Researcher: The target is 8-oxo-dGTP diphosphatase from Burkholderia pseudomallei: MSGEVTNAAAPAATGRKVTEVAVGVLVRPDGRYLLAQRLIGKPYEGYWEFPGGKLEAGESVEAALARELHEELGIAVTECHRWHMLEHDYPHAYVRLYFCKVTGWTGEPHSREGQAFVWQHLPVDVAPLLPAALPVLELLAREQGDAQQ

The starting design is a 70-residue minibinder: DEEEKKSILQMLIELRENLEKNKDKLSKEKVEKLEKMIDKMYIALMKGEVEAYELDQMAEIMKQEIKEGQ

Predicted complex (target, then binder):
């Protein structure tokens, strides 16, 4: 995914449809990150990505992410904050991806939709990765390097 | 929306054409993988199991993969 931040004109001013997506970077105290495998039947099935989903009308990013993570993993988010936002102007939608770090939840993550998931240290050892996950993983690796300096 | 769906279908047709035009630059395994991926994109669109922006993302990624070769 081309996840670069752009200075494009506001989509509402141009009449473009805006699609907003919440993406969860779940972080355990031991520094592991959760990756989920794309469901059978979807394009790129079997590829690994970060969990999340599209915002519903009137929904905040945090609410959408909490709802999606409950639906997918059965957890109740208790600590979440926005981390990065990426925009891209696609042929059929102007997309905003809100990456949020999720550092607190209740319940044990488990597959509620049939998708597999794994906890991973960096560098991750699952394959294949959805290309859109690569910029996120790169940013996370940079943070680890900066924190150790 | 039928007009949006028609536009997406045209995009997928063009993606397959791009792959065909460039398949001599790609391994046989890569071509087969990408053809199967395009098929899955068509199926997901027809079943309504994917958002338009997701197909846009995937098409962009695939165009780059085809351009880079291997």
């Amino acid at each position: 995914m081309s996840g670069e931040v752009t200075n494009a004109a506001a989509p509402a001013a141009t009449g473009r449809k805006v699609t907003e997506v919440a993406v969860g970077v779940l972080v355990r105290p031991d520094g592991r990150y959760l990756l989920a495998q794309r469901l059978i039947g979807k394009p790129y099935e079997g590829y690994w990505e970060f969990p999340g989903g599209k915002l519903e009308a009137g929904e905040s990013v945090e609410a959408a992410l909490a709802r999606e993570l409950h639906e997918e993993l059965g957890i109740a988010v208790t600590e979440c904050h926005r981390w990065h936002m990426l925009e891209h102007d696609y042929p059929h939608a102007y997309v905003r991806l809100y990456f949020c770090k999720v550092t607190g939840w209740t319940g044990e993550p488990h597959s509620r939709e049939g998708q597999a998931f794994v906890w991973q240290h960096l560098p991750v050892d699952v394959a294949p990765l959805l290309p859109a996950a690569l910029p996120v993983l790169e940013l996370l690796a940079r943070e680890q390097g900066d924190a150790q300096q | 929306d039928e007009e949006e769906k028609k536009s997406i279908l045209q995009m997928l047709i063009e993606l397959r054409e791009n792959l065909e035009k460039n398949k001599d630059k790609l391994s046989k395994e890569k071509v087969e993988k990408l053809e199967k991926m395009i098929d899955k994109m068509y199926i997901a669109l027809m079943k309504g199991e994917v958002e338009a922006y997701e197909l846009d993302q995937m098409a962009e990624i695939m165009k780059q993969e085809i351009k880079e070769g291997q």

Where do they meet?

Modeller: Binder helix 3 lies against target strand residues including Thr19, Val21, Tyr90 and Val95. Helix 2 meets the target loop around Pro43 and Tyr44, while helices 1 and 3 share the target's His92. All structures here, and every gain, loss or lack of change, are computed rather than measured.

Researcher: What do M11H, D56T and Q57V do? Binder Met11 touches target His92, and binder Gln57 touches target Tyr90. Binder Asp56 lies against target Tyr90, Pro91 and His92, hydrogen bonding to that histidine's backbone and side chain.

Modeller: The mutant ranks lower. The new histidine hydrogen bonds to target His92 and valine still meets Tyr90, but threonine makes neither of the aspartate's bonds, which may be the cost.

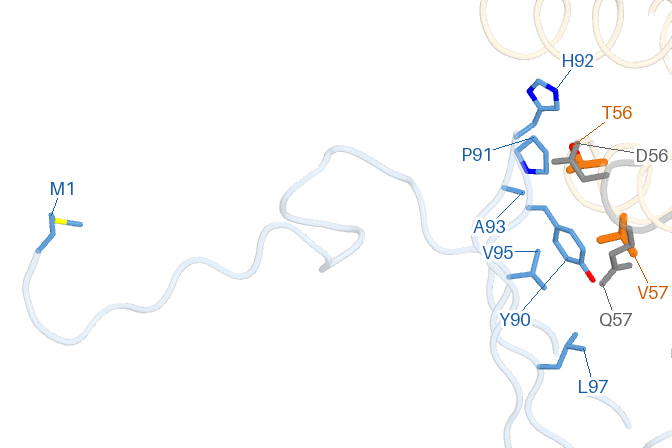
D56T and Q57V near target Tyr90 and His92, with old side chains gray, new ones orange and target residues blue. Each close-up shows one of several predicted models, with close polar atoms joined by dashes; the text counts only contacts that most of the models share.

Researcher: And E51R with L55Y? Binder Glu51, in a loop, forms a salt bridge with target Lys54; binder Leu55 has no steady partner.

Modeller: Predicted binding is greatly reduced, and no reliable pose emerges. Arginine might repel the lysine, though the bulkier tyrosine could also interfere.

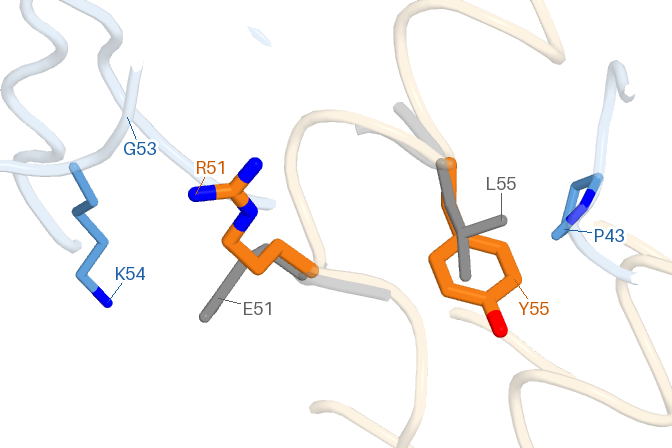
E51R and L55Y with target Pro43, Gly53 and Lys54.

Researcher: What about E51D and Q57M, at the positions facing target Lys54 and Tyr90?

Modeller: That pair ranks lower. Aspartate keeps the salt bridge, and methionine touches target Ala132 as well as Tyr90, so the contacts don't explain the drop.

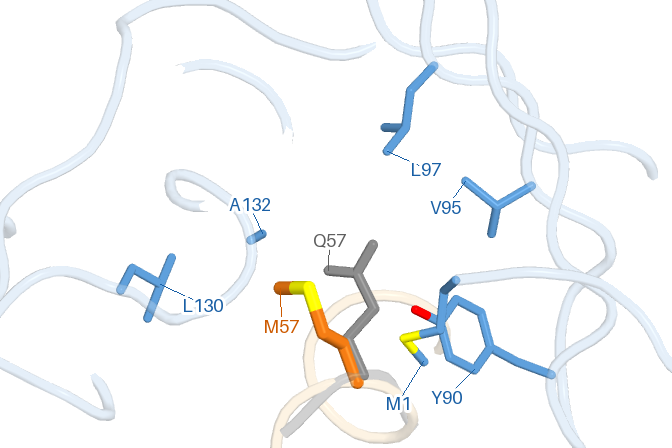
Q57M with target Tyr90, Leu130 and Ala132.

Researcher: Binder Glu4 grazes target Lys17 and His92, and binder Ala52 grazes that histidine too. How do E4R and A52L fare?

Modeller: They reduce predicted binding. Leucine reaches target Tyr90 and Ala93, but the pose shifts, and binder Ser7 and Ile8 lose target His92. Arginine also puts positive charge near target Lys17. Either effect could contribute.

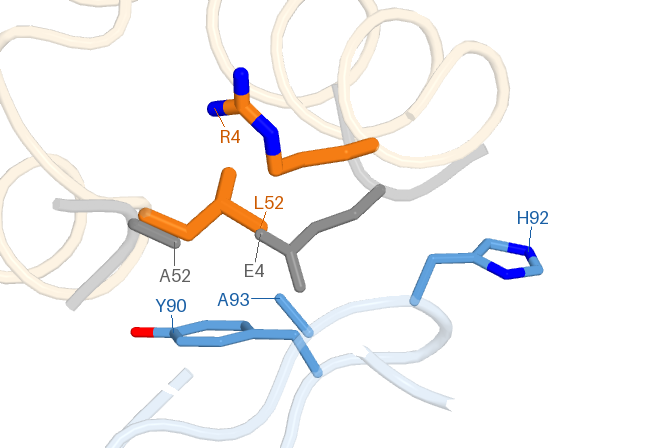
E4R and A52L near target Tyr90, His92 and Ala93, with the old binder laid onto the new pose.

Researcher: Suppose M11L and D56H replace two of the residues holding target His92?

Modeller: The mutant ranks far lower and cannot be placed with confidence. Histidine probably cannot reproduce the compact aspartate's hydrogen bonds, although leucine's share is unknown.

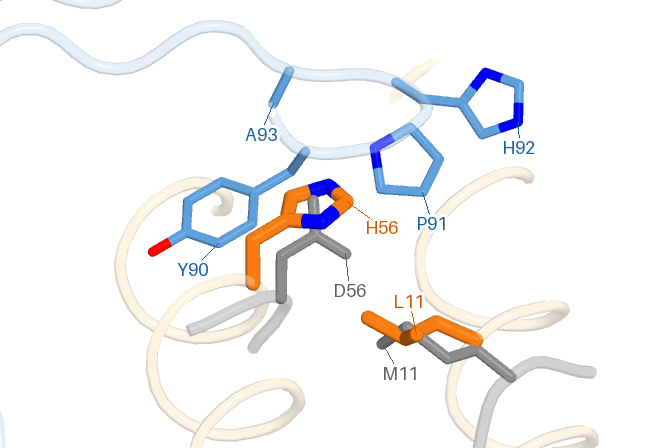
D56H and M11L with target Tyr90, Pro91 and His92.

Researcher: Binder Met58 rests on target Pro43 and Tyr44, and binder Glu60 hydrogen bonds to target His88. What happens with M58R and E60S?

Modeller: Predicted binding falls sharply, with no dependable pose. A charged arginine may sit poorly against those two rings, and serine may be too short to reach the histidine.

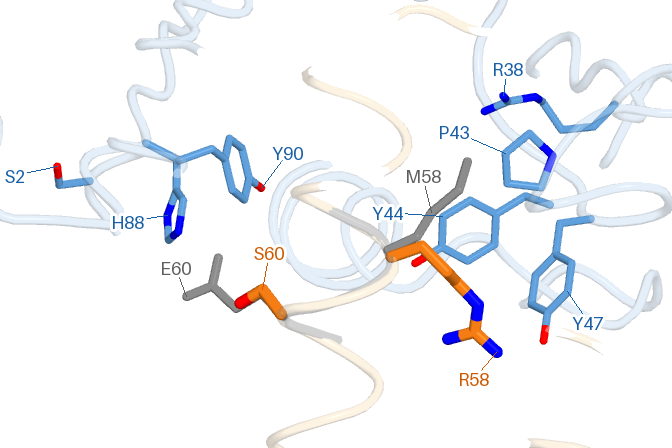
M58R and E60S with target Pro43, Tyr44 and His88.

Researcher: How about D56Y and Q57E? Both old residues touch target Tyr90, and the aspartate also bonds to His92.

Modeller: This ranks below the working design. Its placement is uncertain, so I can only infer that a large ring disrupts the aspartate's close polar fit.

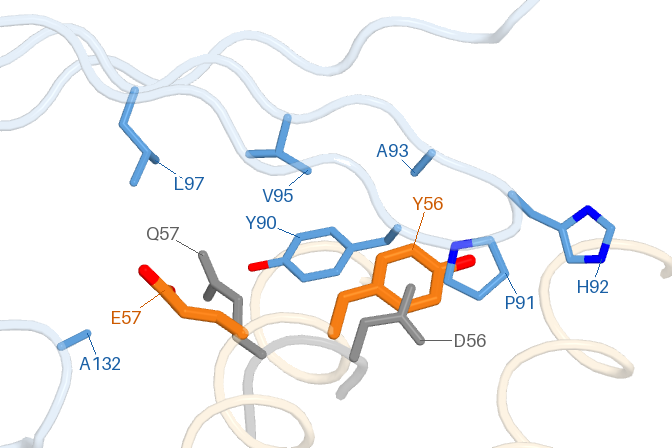
D56Y and Q57E with target Tyr90, His92 and Ala132.

Researcher: On binder helix 2, Met37 touches target Tyr44, Lys40 pairs with target Glu45, and Ala44 meets target Pro43. What of M37I, K40Y and A44I?

Modeller: Predicted binding is reduced. Binder Ile37 and Tyr40 both reach target Pro43, but the salt bridge disappears and binder Ile44 finds no steady contact. These bulky side chains may fit the loop poorly together.

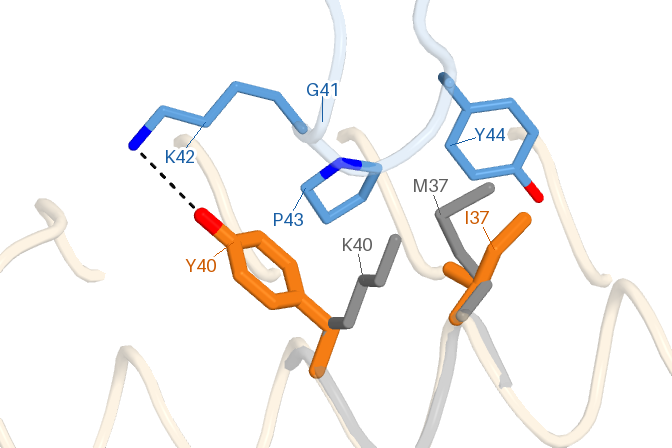
K40Y and M37I near target Pro43 and Tyr44, with the old binder laid onto the new pose.

Researcher: Take I8Q, I61W and E65M. Binder Ile8 touches target His92, Ile61 touches target Pro131, and Glu65 just brushes target Tyr44.

Modeller: Together they rank lower. Glutamine and tryptophan keep the old partners, while the new methionine has none. Binder Met41 and Met58 lose target Pro43, and the bridge to target Glu45 breaks, so perhaps tryptophan's bulk unsettles the fit along that loop.

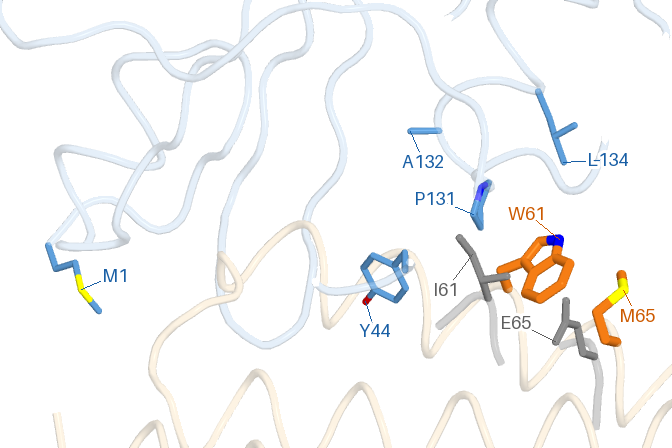
I61W and E65M with target Tyr44 and Pro131.

Researcher: And E4N with Y53I? Binder Glu4 only skims the target, while binder Tyr53 covers target Thr19, Val21 and Val95.

Modeller: There is a large reduction in predicted binding, and no trustworthy pose. A short, branched isoleucine probably cannot cover that strand surface as a ring does.

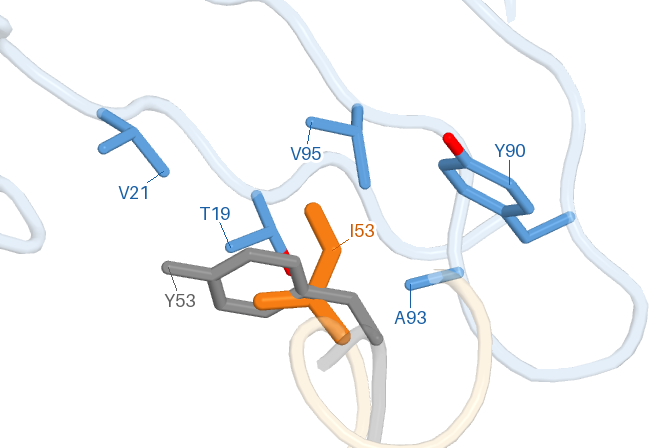
Y53I near target Thr19, Val21 and Val95, with the mutant laid onto the earlier design's pose.

Researcher: What about D56N and M58Q, changing the aspartate at target His92 and the methionine on target Pro43 and Tyr44?

Modeller: That mutant ranks much lower, its pose unresolved. Asparagine has aspartate's shape without its charge, and glutamine makes a nonpolar contact polar. Either might be responsible.

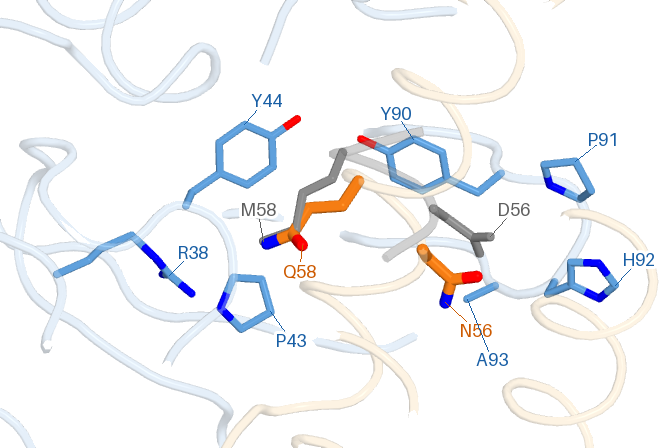
D56N and M58Q with target Pro43, Tyr44 and His92.

Researcher: M11Q and D56L both replace residues touching target His92. What follows?

Modeller: Predicted binding is strongly reduced, again without a credible pose. Leucine's side chain cannot hydrogen bond, which fits a need for polar contacts at binder position 56.

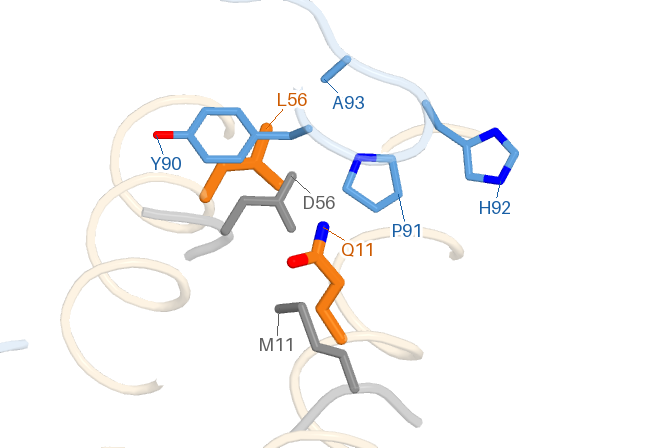
D56L and M11Q with target Tyr90, Pro91 and His92.

Researcher: How do M37N and Y53F fare? The methionine lies on target Tyr44, and the tyrosine on target Thr19, Val21 and Val95.

Modeller: The mutant ranks higher and becomes the working design. Asparagine stays against target Tyr44 and adds a hydrogen bond to its backbone, while phenylalanine keeps the strand contacts. The gain could come from that bond or from removing a hydroxyl beside a largely nonpolar patch.

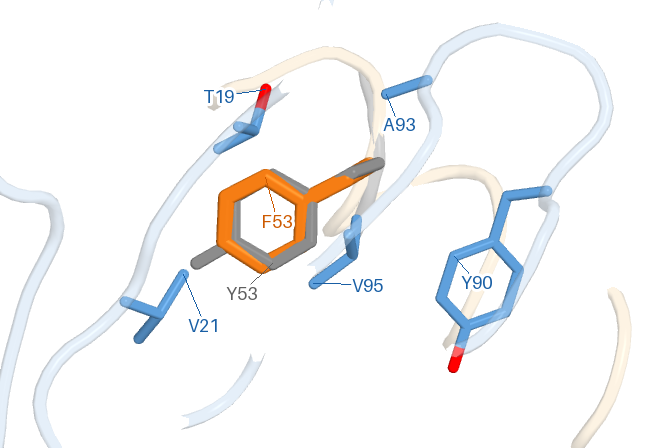
Y53F with target Thr19, Val21 and Val95.

Researcher: Binder Glu4 now forms a salt bridge with target Lys17, and binder Ile61 touches target Tyr44, Leu130 and Pro131. What do E4Y and I61V do?

Modeller: They rank far lower. Tyrosine meets target His92 but gives up the bridge, and valine keeps target Tyr44 and Pro131 but loses Leu130. The bridge may matter, though the two effects aren't separated.

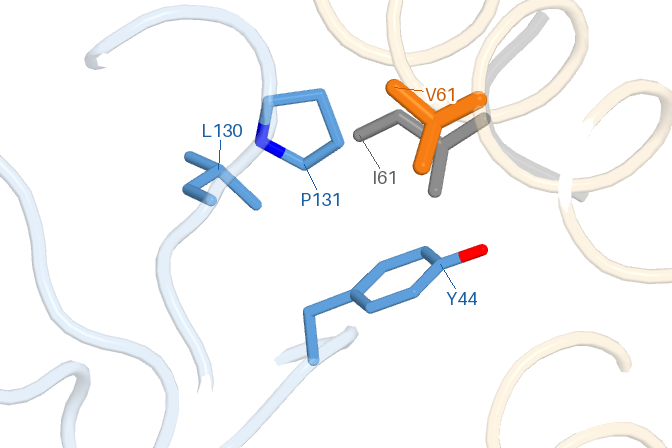
I61V with target Tyr44, Leu130 and Pro131.

Researcher: And F53W with M58L? The phenylalanine sits on target Thr19, Val21 and Val95, the methionine on target Pro43 and Tyr44.

Modeller: Predicted binding is improved, and both mutations join the working design. Each retains those partners, and tryptophan adds target Tyr90. Binder Ser7 and Ala52 also settle against target His92. The broader ring plausibly fills the strand patch better, while leucine keeps the loop contact nonpolar.

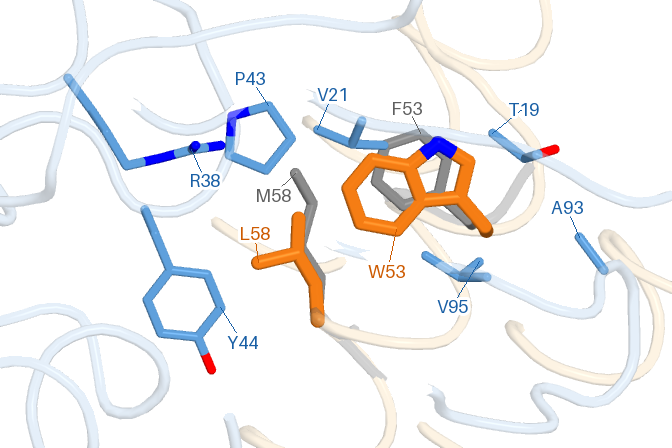
F53W and M58L with target Val21, Pro43, Tyr44 and Val95.

Researcher: Consider D56Y, E60D and Q64R. Binder Asp56 still bonds to target His92, Glu60 now leans on target Tyr90, and binder Gln64 has no lasting contact.

Modeller: The combination ranks lower. Binder Asp60 keeps target Tyr90, and the arginine finds no steady partner. The new tyrosine touches target Tyr90, His92 and Ala93 but lacks both hydrogen bonds, a likely cause. Binder Ile8 and Ala52 also lose target His92.

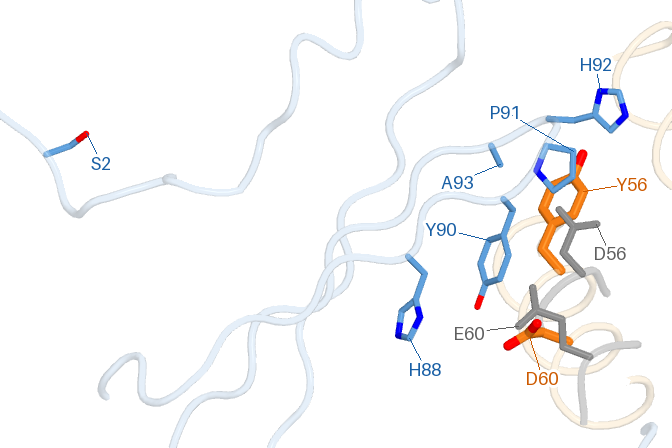
D56Y and E60D with target His88, Tyr90 and His92.

Researcher: What about K40L, E60D and I61L? The lysine touches target Lys42 and Pro43 and pairs with Glu45. The binder's glutamate meets target Tyr90, and the isoleucine meets target Tyr44, Leu130 and Pro131.

Modeller: This ranks higher, so all three carry forward. Binder Leu40 lies along target Gly41, Lys42 and Pro43, while binder Lys36 takes over the bridge to target Glu45. Binder Asp60 hardly touches the target, and binder Leu61 keeps target Tyr44 and Pro131. Wider loop packing with the charge pairing preserved may explain it, but no mutation is isolated.

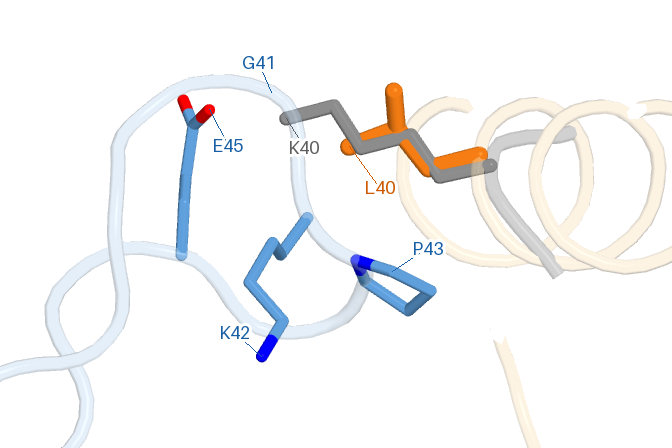
K40L with target Gly41, Lys42, Pro43 and Glu45.

Researcher: Which design is best overall?

Modeller: That one, which ranks far above the start and has a confidently predicted interface. It carries M37N, K40L, Y53W, M58L, E60D and I61L: DEEEKKSILQMLIELRENLEKNKDKLSKEKVEKLEKNIDLMYIALMKGEVEAWELDQLADLMKQEIKEGQ

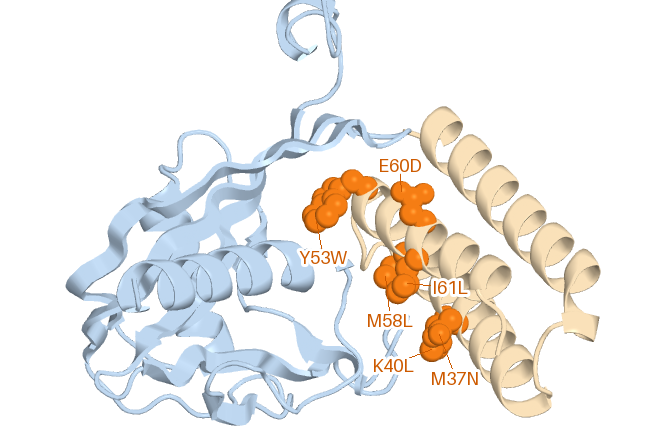
The final complex, with the target pale blue, the binder pale orange and side chains that differ from the start as orange spheres.

Researcher: So what does this target want from a binder?

Modeller: The mutations come in groups, so individual preferences are inferred. On binder helix 3, the predictions favor a broad aromatic at 53, covering target Thr19, Val21, Tyr90 and Val95, and aspartate at 56, hydrogen bonding to target His92. Binder Ser7, Ile8 and Ala52 surround that same histidine. Leucines at binder positions 40, 58 and 61 suit the target's Pro43 loop and Pro131, with asparagine at 37 bonding to the backbone of target Tyr44. The favored charge pairs are binder Glu51 with target Lys54, a helix 2 lysine with target Glu45, and possibly binder Glu4 with target Lys17.

The predictions argue against replacing binder Asp56, since every mutant that does so ranks lower. They also disfavor positive charge at binder positions 4 and 51, loss of the ring at 53, and polar or charged side chains at 58.